# A minibinder against Acidianus indolepyruvate oxidoreductase, mutation by mutation

The starting design is a 63-residue minibinder that lays a β-sheet and a helix against indolepyruvate oxidoreductase from Acidianus, possibly a single domain of that enzyme.

Target sequence: MVKLNLIVGGIGGQGIITLGKMITSACEKEGLKVLVSEMHGLAQRGGAVNIHVRIGDVYAPTIPLGGADCIMGLETNEALRNLSYANNKTLIILNELSIRPVLPGIIPKKVEEVEKLLSGYRVVKVNLKEISEKIGDKRVINSAILGFAYGLNVFPMISESSFIETMRGENNVKSFYMGMRIAHDFIRN

Starting binder: MLLKKIKVGKYDAFLAKIEEDGLVWYDVMVYNPEIKRLISVIPLETEDEFELVEEHIREVFLN

Folding the sequences together gives this model.
């Protein structure tokens, strides 16, 4: 049975909890066990939202250190902050977005700086804002990242149709396929 | 396996030792009994970090 350990990290307001619910709904359509946990680690940055998503024959809601198959950084610094969960096979997806934290005196690293610090890892970048702008709808970010990740085979246990059935409206479906096409173009290079 | 329970304000915090695929790690499950839901997990690097959890829950969830 295929098992997946996924971390999604970002900042409040990016819809990360909703993204977790979409994955859960797709898993239910496949008859797959899924566990989603909202994480509040002792050293977590204020305003951060991090979830652990575990699919398949799993019994604990959290991912062990070094146990992530994929880390999605919807805010690029949150990908870096989750590196303790990465191993040498982990796929790191970086959204090209760096957000200044709410608390003064904390300066977030720019995308270029984060990418440089990740030079030893399997990293792919995506610009989700660019996708939302092309479609003209800011609400499609979750569908876009799911399409991108699906196209990279992050979710071999979930069918395309199960994801599409979680998506409300033509814009979300369009963004899923745009993300998937960008992923396929990336793979061909 | 649940090792300890403490109450912090309205929340119950359970220290769990997790064993899976030959790995062992520790989580604190933060439960809100009023709505009967697990609202958060606080991962620990060591079991001893449980000493820090009460203050952390107060800071994050009770302010």
């Amino acid at each position: 049975m295929v098992k997946l350990n996924l971390i999604v990290g970002g900042i409040g307001g990016q819809g990360i909890i909703t993204l977790g619910k979409m994955i859960t709904s797709a898993c239910e359509k496949e008859g797959l066990k899924v566990l989603v946990s909202e994480m509040h680690g002792l050293a977590q940055r204020g305003g951060a939202v991090n979830i652990h998503v575990r699919i398949g024959d799993v019994y604990a809601p959290t991912i062990p250190l070094g146990g992530a198959d994929c880390i999605m950084g919807l805010e690029t610094n949150e990908a870096l902050r989750n590196l303790s969960y990465a191993n040498n096979k982990t796929l790191i997806i970086l959204n090209e977005l760096s957000i200044r934290p709410v608390l003064p005196g904390i300066i977030p690293k720019k995308v270029e700086e984060v990418e440089k610090l990740l030079s030893g890892y399997r990293v792919v970048k995506v610009n989700l804002k660019e996708i939302s702008e092309k479609i003209g709808d800011k609400r499609v970010i979750n569908s876009a990242i799911l399409g991108f990740a699906y196209g990279l085979n992050v979710f071999p246990m979930i069918s395309e149709s199960s994801f599409i059935e979680t998506m409300r409206g033509e814009n979300n479906v369009k963004s899923f396929y745009m993300g998937m096409r960008i992923a396929h173009d990336f793979i061909r290079n | 396996m649940l090792l300890k329970k403490i109450k912090v304000g309205k929340y119950d915090a359970f220290l769990a030792k997790i064993e899976e695929d030959g790995l062992v790690w520790y989580d604190v499950m933060v439960y809100n009994p009023e709505i009967k839901r697990l609202i958060s997990v606080i991962p620990l690097e060591t079991e001893d970090e449980f000493e820090l959890v009460e203050e952390h829950i107060r800071e994050v969830f009770l302010n």

The binder's fourth strand pairs with the target backbone at Glu38 and His40, while its helix helps surround target Leu42. Strands 2 and 3 cover the target loop from Tyr59 to Pro64, and binder Glu20 and Asp21 form salt bridges with target Arg54 and Lys3, respectively.

All structures and binding outcomes here are computed, not measured. Each design is compared with the parent sequence, meaning the best one so far, and every mutation is on the binder.

## Target Pro61 and the His40 loop

Met29→Phe increases the binder's predicted affinity. Both side chains reach from strand 3 to target Pro61, but a flat aromatic ring probably makes a better partner for proline than a flexible methionine does. Binder Ser40 also picks up a hydrogen bond to the backbone of target Glu38. Phe29 goes into the parent sequence.

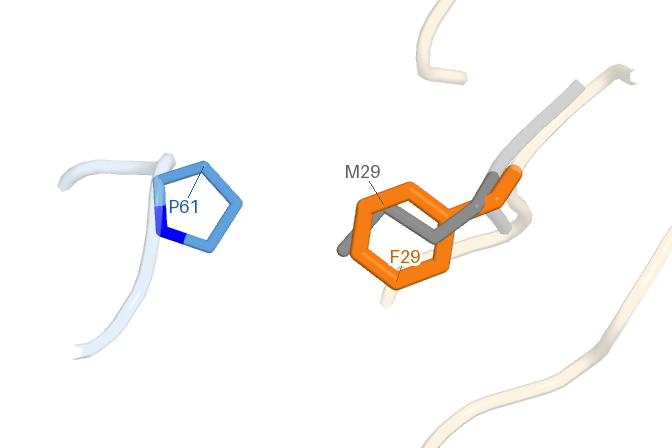
Met29→Phe beside target Pro61, with the old side chain gray, the new one orange and target residues blue. These views use one predicted model apiece and draw its polar contacts as dashes; some don't hold up in repeat predictions, and the text doesn't count them.

With His56→Val, predicted affinity falls far below that of the parent sequence. The histidine, on the helix, hydrogen-bonds to the backbone of target His40 and Gly41 and touches target Leu42. Valine keeps only the Leu42 contact. Binder Val60 now reaches target Gln44, but Ser40 loses its bond to target Glu38 and Pro43 leaves target Gly41. In this background, the lost hydrogen bonds are the likely cost.

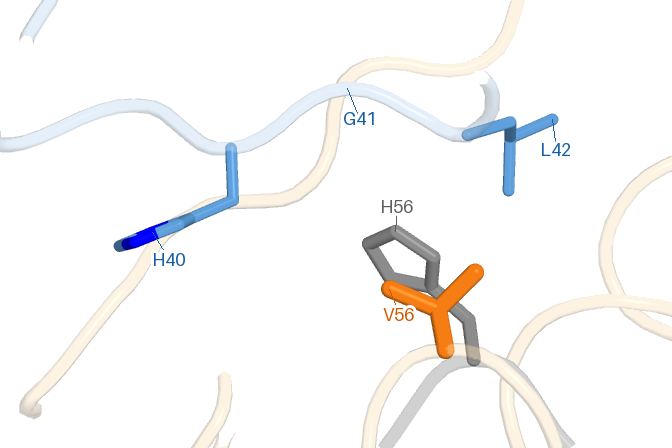
His56→Val beside target His40, Gly41 and Leu42.

Ser40→Thr, on strand 4, leaves predicted binding about where it was. Threonine preserves the hydroxyl and the bond to the target Glu38 backbone, and it also rests against target His40. Meanwhile, binder His56 loses its bond to the His40 backbone, so gain and loss may cancel. The parent sequence keeps serine.

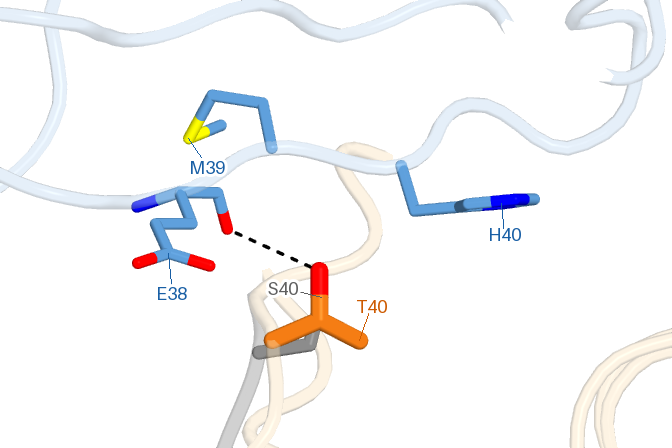
Ser40→Thr with target Glu38, Met39 and His40.

## The sheet over target Met39 and Ala60–Pro64

The Ile18→Tyr + Pro43→Leu variant is predicted to bind far less tightly than the parent sequence. Ile18 only grazes target Ala60 from strand 2, while Pro43 sits against target Met39 and Gly41 from strand 4. Both replacements are larger, but the complex cannot be modelled reliably, and neither can be singled out as the cause.

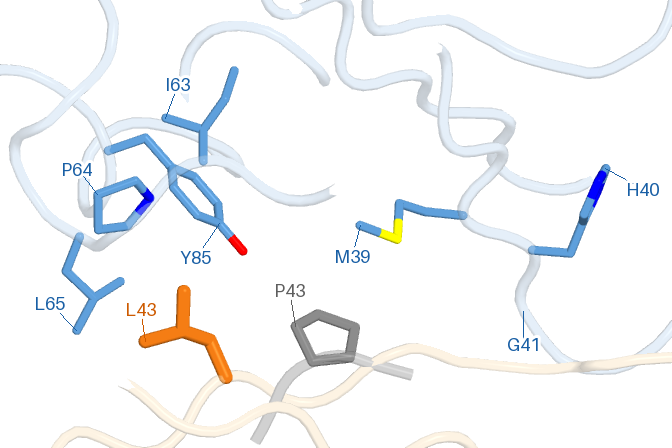
Pro43→Leu near target Met39, His40, Gly41 and Tyr85.

Carrying Trp25→Tyr, the binder is expected to attach much less firmly. The tryptophan on strand 3 spans target Ala60 and Pro64 and hydrogen-bonds to target Thr62. No dependable binding mode emerges for the variant. Tyrosine is also aromatic, but its smaller ring and differently placed donor probably cannot do both jobs.

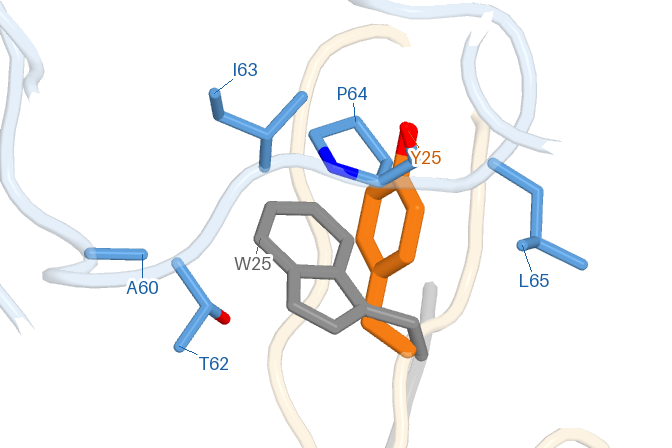
Trp25→Tyr laid onto the earlier design's pose, near target Ala60, Thr62 and Pro64.

Asp27→Tyr + Leu44→Val sharply decreases predicted affinity. Asp27, on strand 3, hydrogen-bonds to target Thr62, and Leu44, in the loop after strand 4, touches target Leu42. The pair puts a bulky ring in place of a short polar group and shortens a hydrophobic side chain. Either could hurt, and the variant's placement is too uncertain to say more.

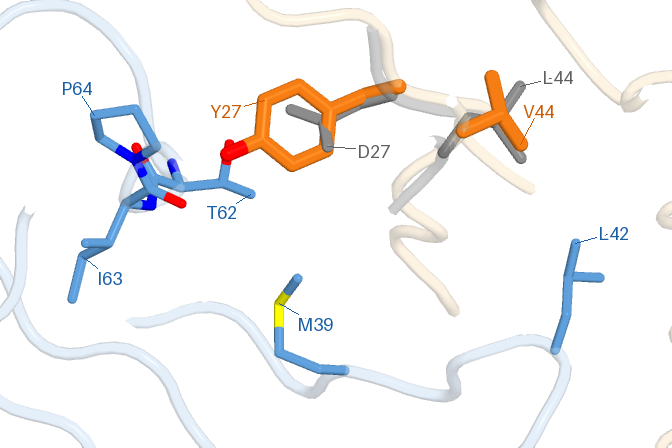
Asp27→Tyr + Leu44→Val laid onto the earlier design's pose, near target Leu42 and Thr62.

With Ile18→His, predicted affinity rises above that of the parent sequence. Where isoleucine just brushes target Ala60, histidine lies against both Ala60 and Pro61. The gain plausibly comes from a compact, flat ring covering more of this loop. His18 is carried forward alongside Phe29.

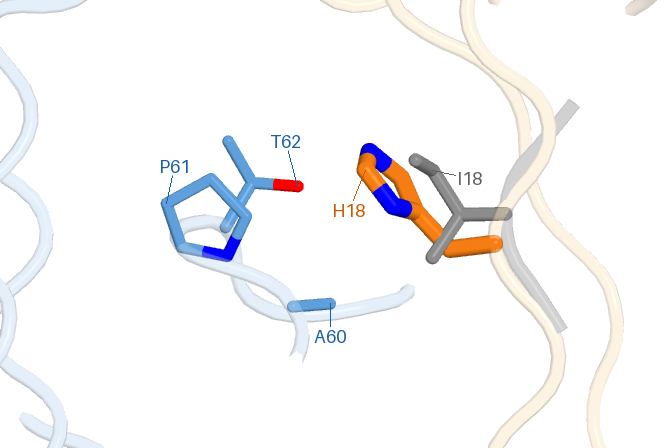
Ile18→His with target Ala60, Pro61 and Thr62.

Phe29→Tyr is worth a look, because it impairs predicted binding with just one added hydroxyl. Both rings touch target Pro61, so the contacts don't explain the drop. Perhaps the hydroxyl gives up water without finding a partner. Phenylalanine stays.

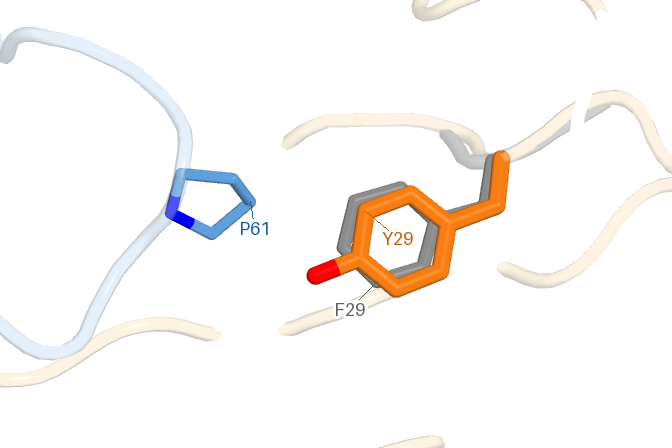
Phe29→Tyr beside target Pro61.

## The pairing strand and the polar contacts

The Ile39→Leu + Val41→Leu variant is modelled as binding far less tightly than the parent sequence. Val41 makes the backbone hydrogen bonds to target Glu38 and His40. Leu41 loses them, though it still touches target Met39 and Thr62. Position 39, previously in faint contact with target Glu38, now bonds backbone to backbone with target Gly41.

The whole binder moves, gaining contacts at target Val58 and Thr62, while Phe29 leaves target Pro61, Ile42 leaves target Leu42 and Ser40 loses its bond to target Glu38. Both mutations remove β-branching, which may unsettle the strand pairing, but their effects can't be separated.

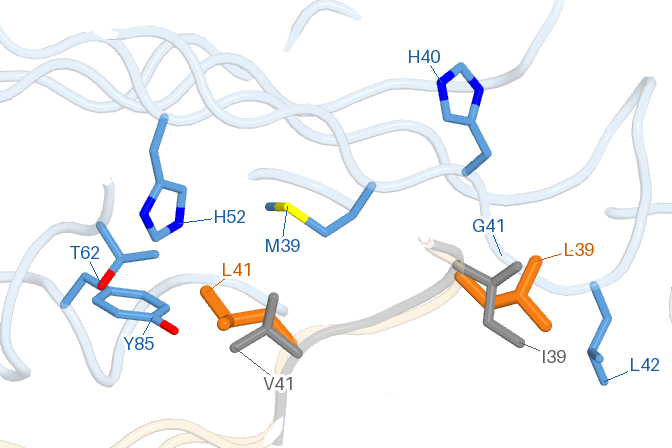
Ile39→Leu + Val41→Leu near target Met39, Gly41 and Thr62, with the old binder laid onto the new pose.

Carrying Glu20→His + His56→Leu, the binder is predicted to hold on much less firmly. Glu20 has a salt bridge to target Arg54 and hydrogen bonds to the backbone of target Tyr59 and Ala60. His56 bonds to target His40 and Gly41. Histidine lacks glutamate's negative charge, and leucine has no polar side chain, so two polar sites are disturbed at once. The model finds no convincing placement.

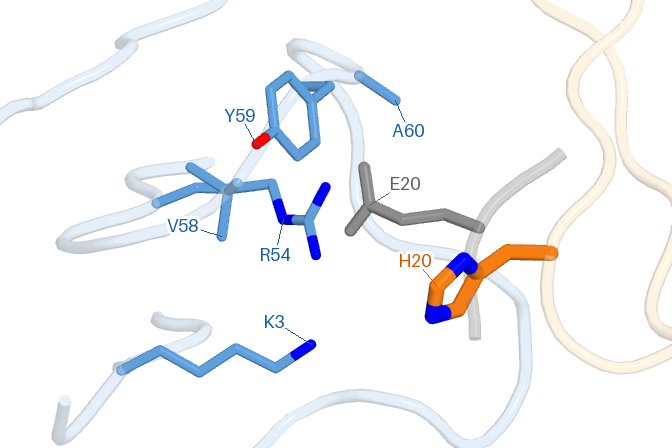
Glu20→His laid onto the earlier design's pose, near target Arg54, Tyr59 and Ala60.

Pro43→Tyr on its own greatly decreases predicted affinity. The compact proline nestles against target Met39 and Gly41, whereas the tyrosine variant has no trustworthy modelled complex. Limited room or a need for proline's constrained backbone could explain this, and either would also fit the earlier design containing Leu43.

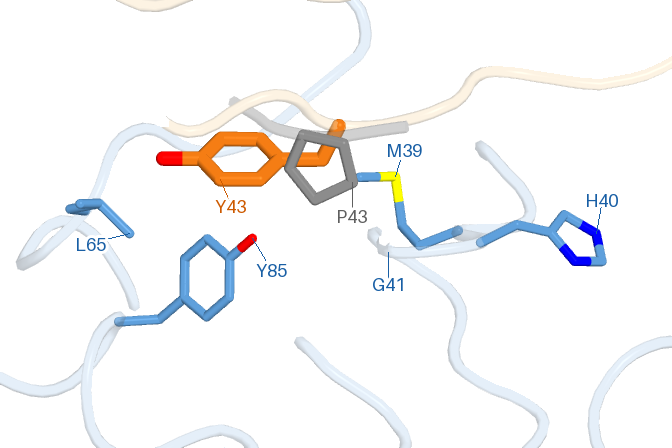
Pro43→Tyr near target Met39, Gly41 and Tyr85.

With Asp27→Glu, predicted affinity drops far below that of the parent sequence, and the binding mode becomes uncertain. Aspartate lies against target Thr62 and hydrogen-bonds to it. Glutamate has the same charge with one more methylene, which suggests that reach matters here. The earlier Tyr27 is also longer than aspartate.

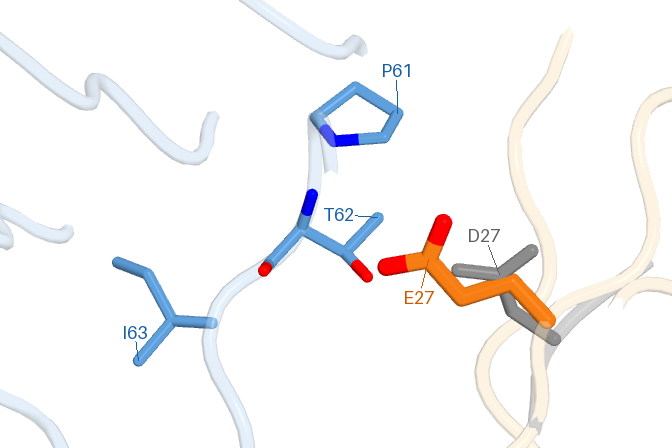
Asp27→Glu laid onto the earlier design's pose, near target Pro61, Thr62 and Ile63.

Glu20→Leu + Ile39→Leu severely impairs predicted binding. The binder adopts a different orientation, with Leu20 only skimming target Leu83 and Leu117, and Leu39 skimming target Pro61 and Thr62. Losing the carboxylate that holds target Arg54 and the nearby backbone is a plausible cause. However, Leu39 also appears in the earlier displaced design, so it may contribute.

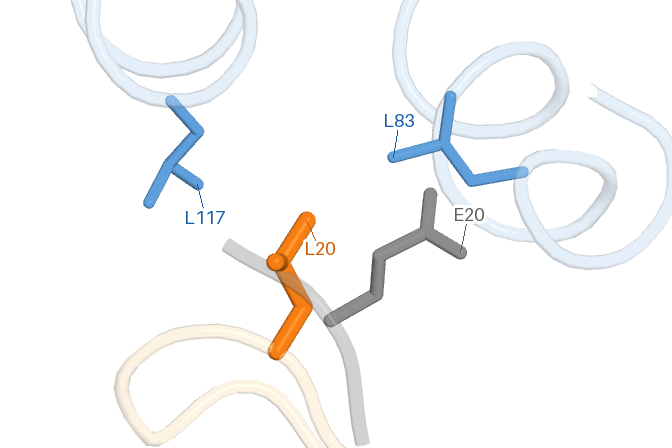
Glu20→Leu near target Leu83 and Leu117, with the old binder laid onto the new pose.

The Val41→Phe variant is predicted to bind about as tightly as the parent sequence. It preserves the backbone bonds to target Glu38 and His40 and the contacts with target Met39 and Thr62. The ring also reaches target Ser37 and Pro61, and binder Ser40 gains a bond to target His40. Position 41 therefore seems to need neither a small nor a β-branched side chain, though the extra contacts bring no clear benefit. Valine stays.

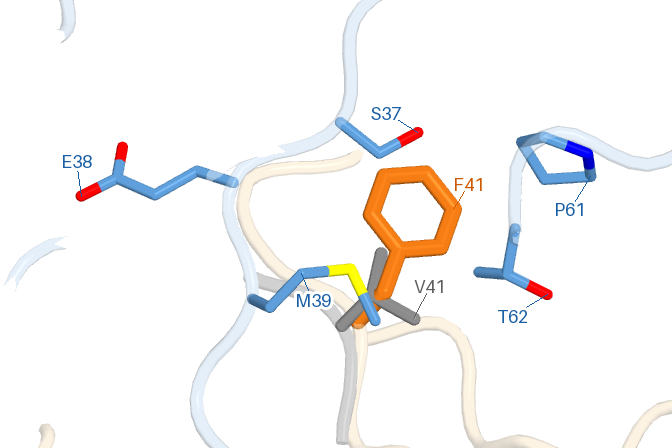
Val41→Phe with target Ser37, Met39, Pro61 and Thr62.

## Around target His40, Thr62 and Leu42

Carrying Ser40→Thr + His56→Val, the binder is expected to attach more firmly. Thr40 rests against target His40 and hydrogen-bonds to the backbone of both Glu38 and His40. Val56 gives up histidine's polar contacts but still touches target Leu42, and binder Pro43 loses contact with target Gly41.

Tried separately, Thr40 is neutral and Val56 is strongly unfavorable in the predictions. Together, threonine may take over the bonding to the target His40 backbone, leaving position 56 free to be hydrophobic. The single mutations predate His18, so the background differs too. Both mutations join the parent sequence.

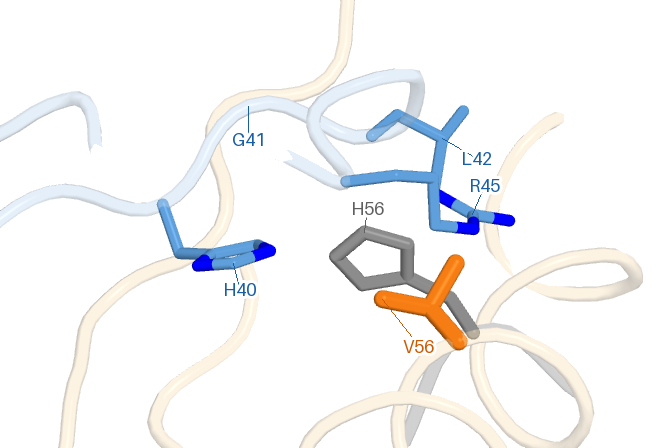
His56→Val with target His40, Gly41, Leu42 and Arg45.

Trp25→Thr greatly decreases predicted affinity. Tryptophan covers target Ala60, Thr62 and Pro64 and bonds to Thr62, a span far beyond threonine's reach. As with tyrosine, no reliable complex emerges, suggesting that hydrogen-bonding ability is not enough without the broad indole ring.

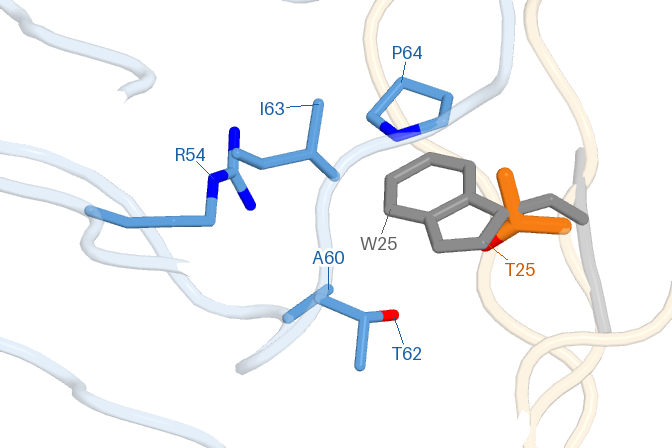
Trp25→Thr laid onto the earlier design's pose, near target Ala60, Thr62 and Pro64.

With Glu49→Lys + Leu52→Ile, predicted affinity ends up far below that of the parent sequence. Both original helix residues touch target Leu42, and neither replacement maintains a target contact. The binder shifts so that His18 bonds to target Thr62 and Glu20 reaches target Lys3 and Val58, but Trp25 lets go of target Thr62 and Thr40 loses its bond to target Glu38. The charge reversal, the altered branching or both could be responsible, and neither mutation is kept.

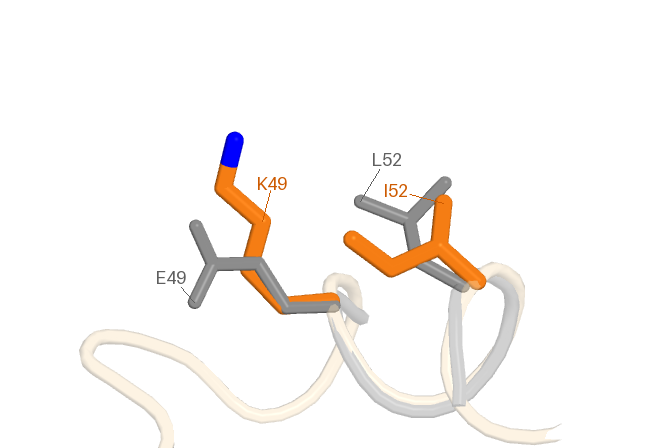
Glu49→Lys + Leu52→Ile, with the old binder laid onto the new pose and no target residue close enough to draw.

## What this target wants from a binder

The best design overall carries Ile18→His + Met29→Phe + Ser40→Thr + His56→Val. Its predicted binding is far better than the starting design's, and its interface is modelled with confidence. It also has a salt bridge between binder Glu59 and target Arg45 that the starting design lacks.

Final binder: MLLKKIKVGKYDAFLAKHEEDGLVWYDVFVYNPEIKRLITVIPLETEDEFELVEEVIREVFLN

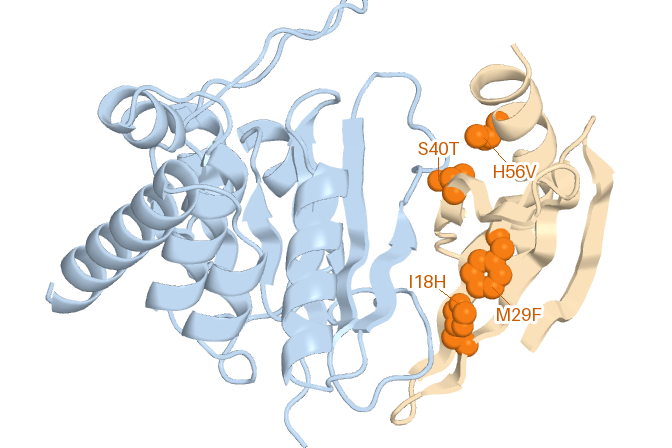
The final complex, with the target pale blue, the binder pale orange and side chains that differ from the start as orange spheres.

Over the target's Ala60–Pro64 loop, the predictions favor flat rings: binder His18, Trp25 and Phe29, the last without an added hydroxyl. They also favor a short Asp27 reaching target Thr62. An acidic Glu20 facing target Arg54 looks worth keeping, although it is only ever changed alongside another residue.

Along target Glu38–His40, they favor intact backbone pairing through binder position 41, where valine and phenylalanine both serve, with a compact Pro43 nearby. Thr40 with Val56 is the preferred combination, while valine at 56 fares badly with serine at 40. Binder Ile42, Leu44, Glu49, Leu52 and Val56 enclose target Leu42, and Val60 and Phe61 cover target His40.

The predictions argue against shrinking Trp25, lengthening Asp27, putting a bulky residue at 43 or removing a hydrogen bond to the target backbone with nothing to replace it. Even conservative swaps need care, and new contacts count for little when the binder has to shift and abandon established ones to make them.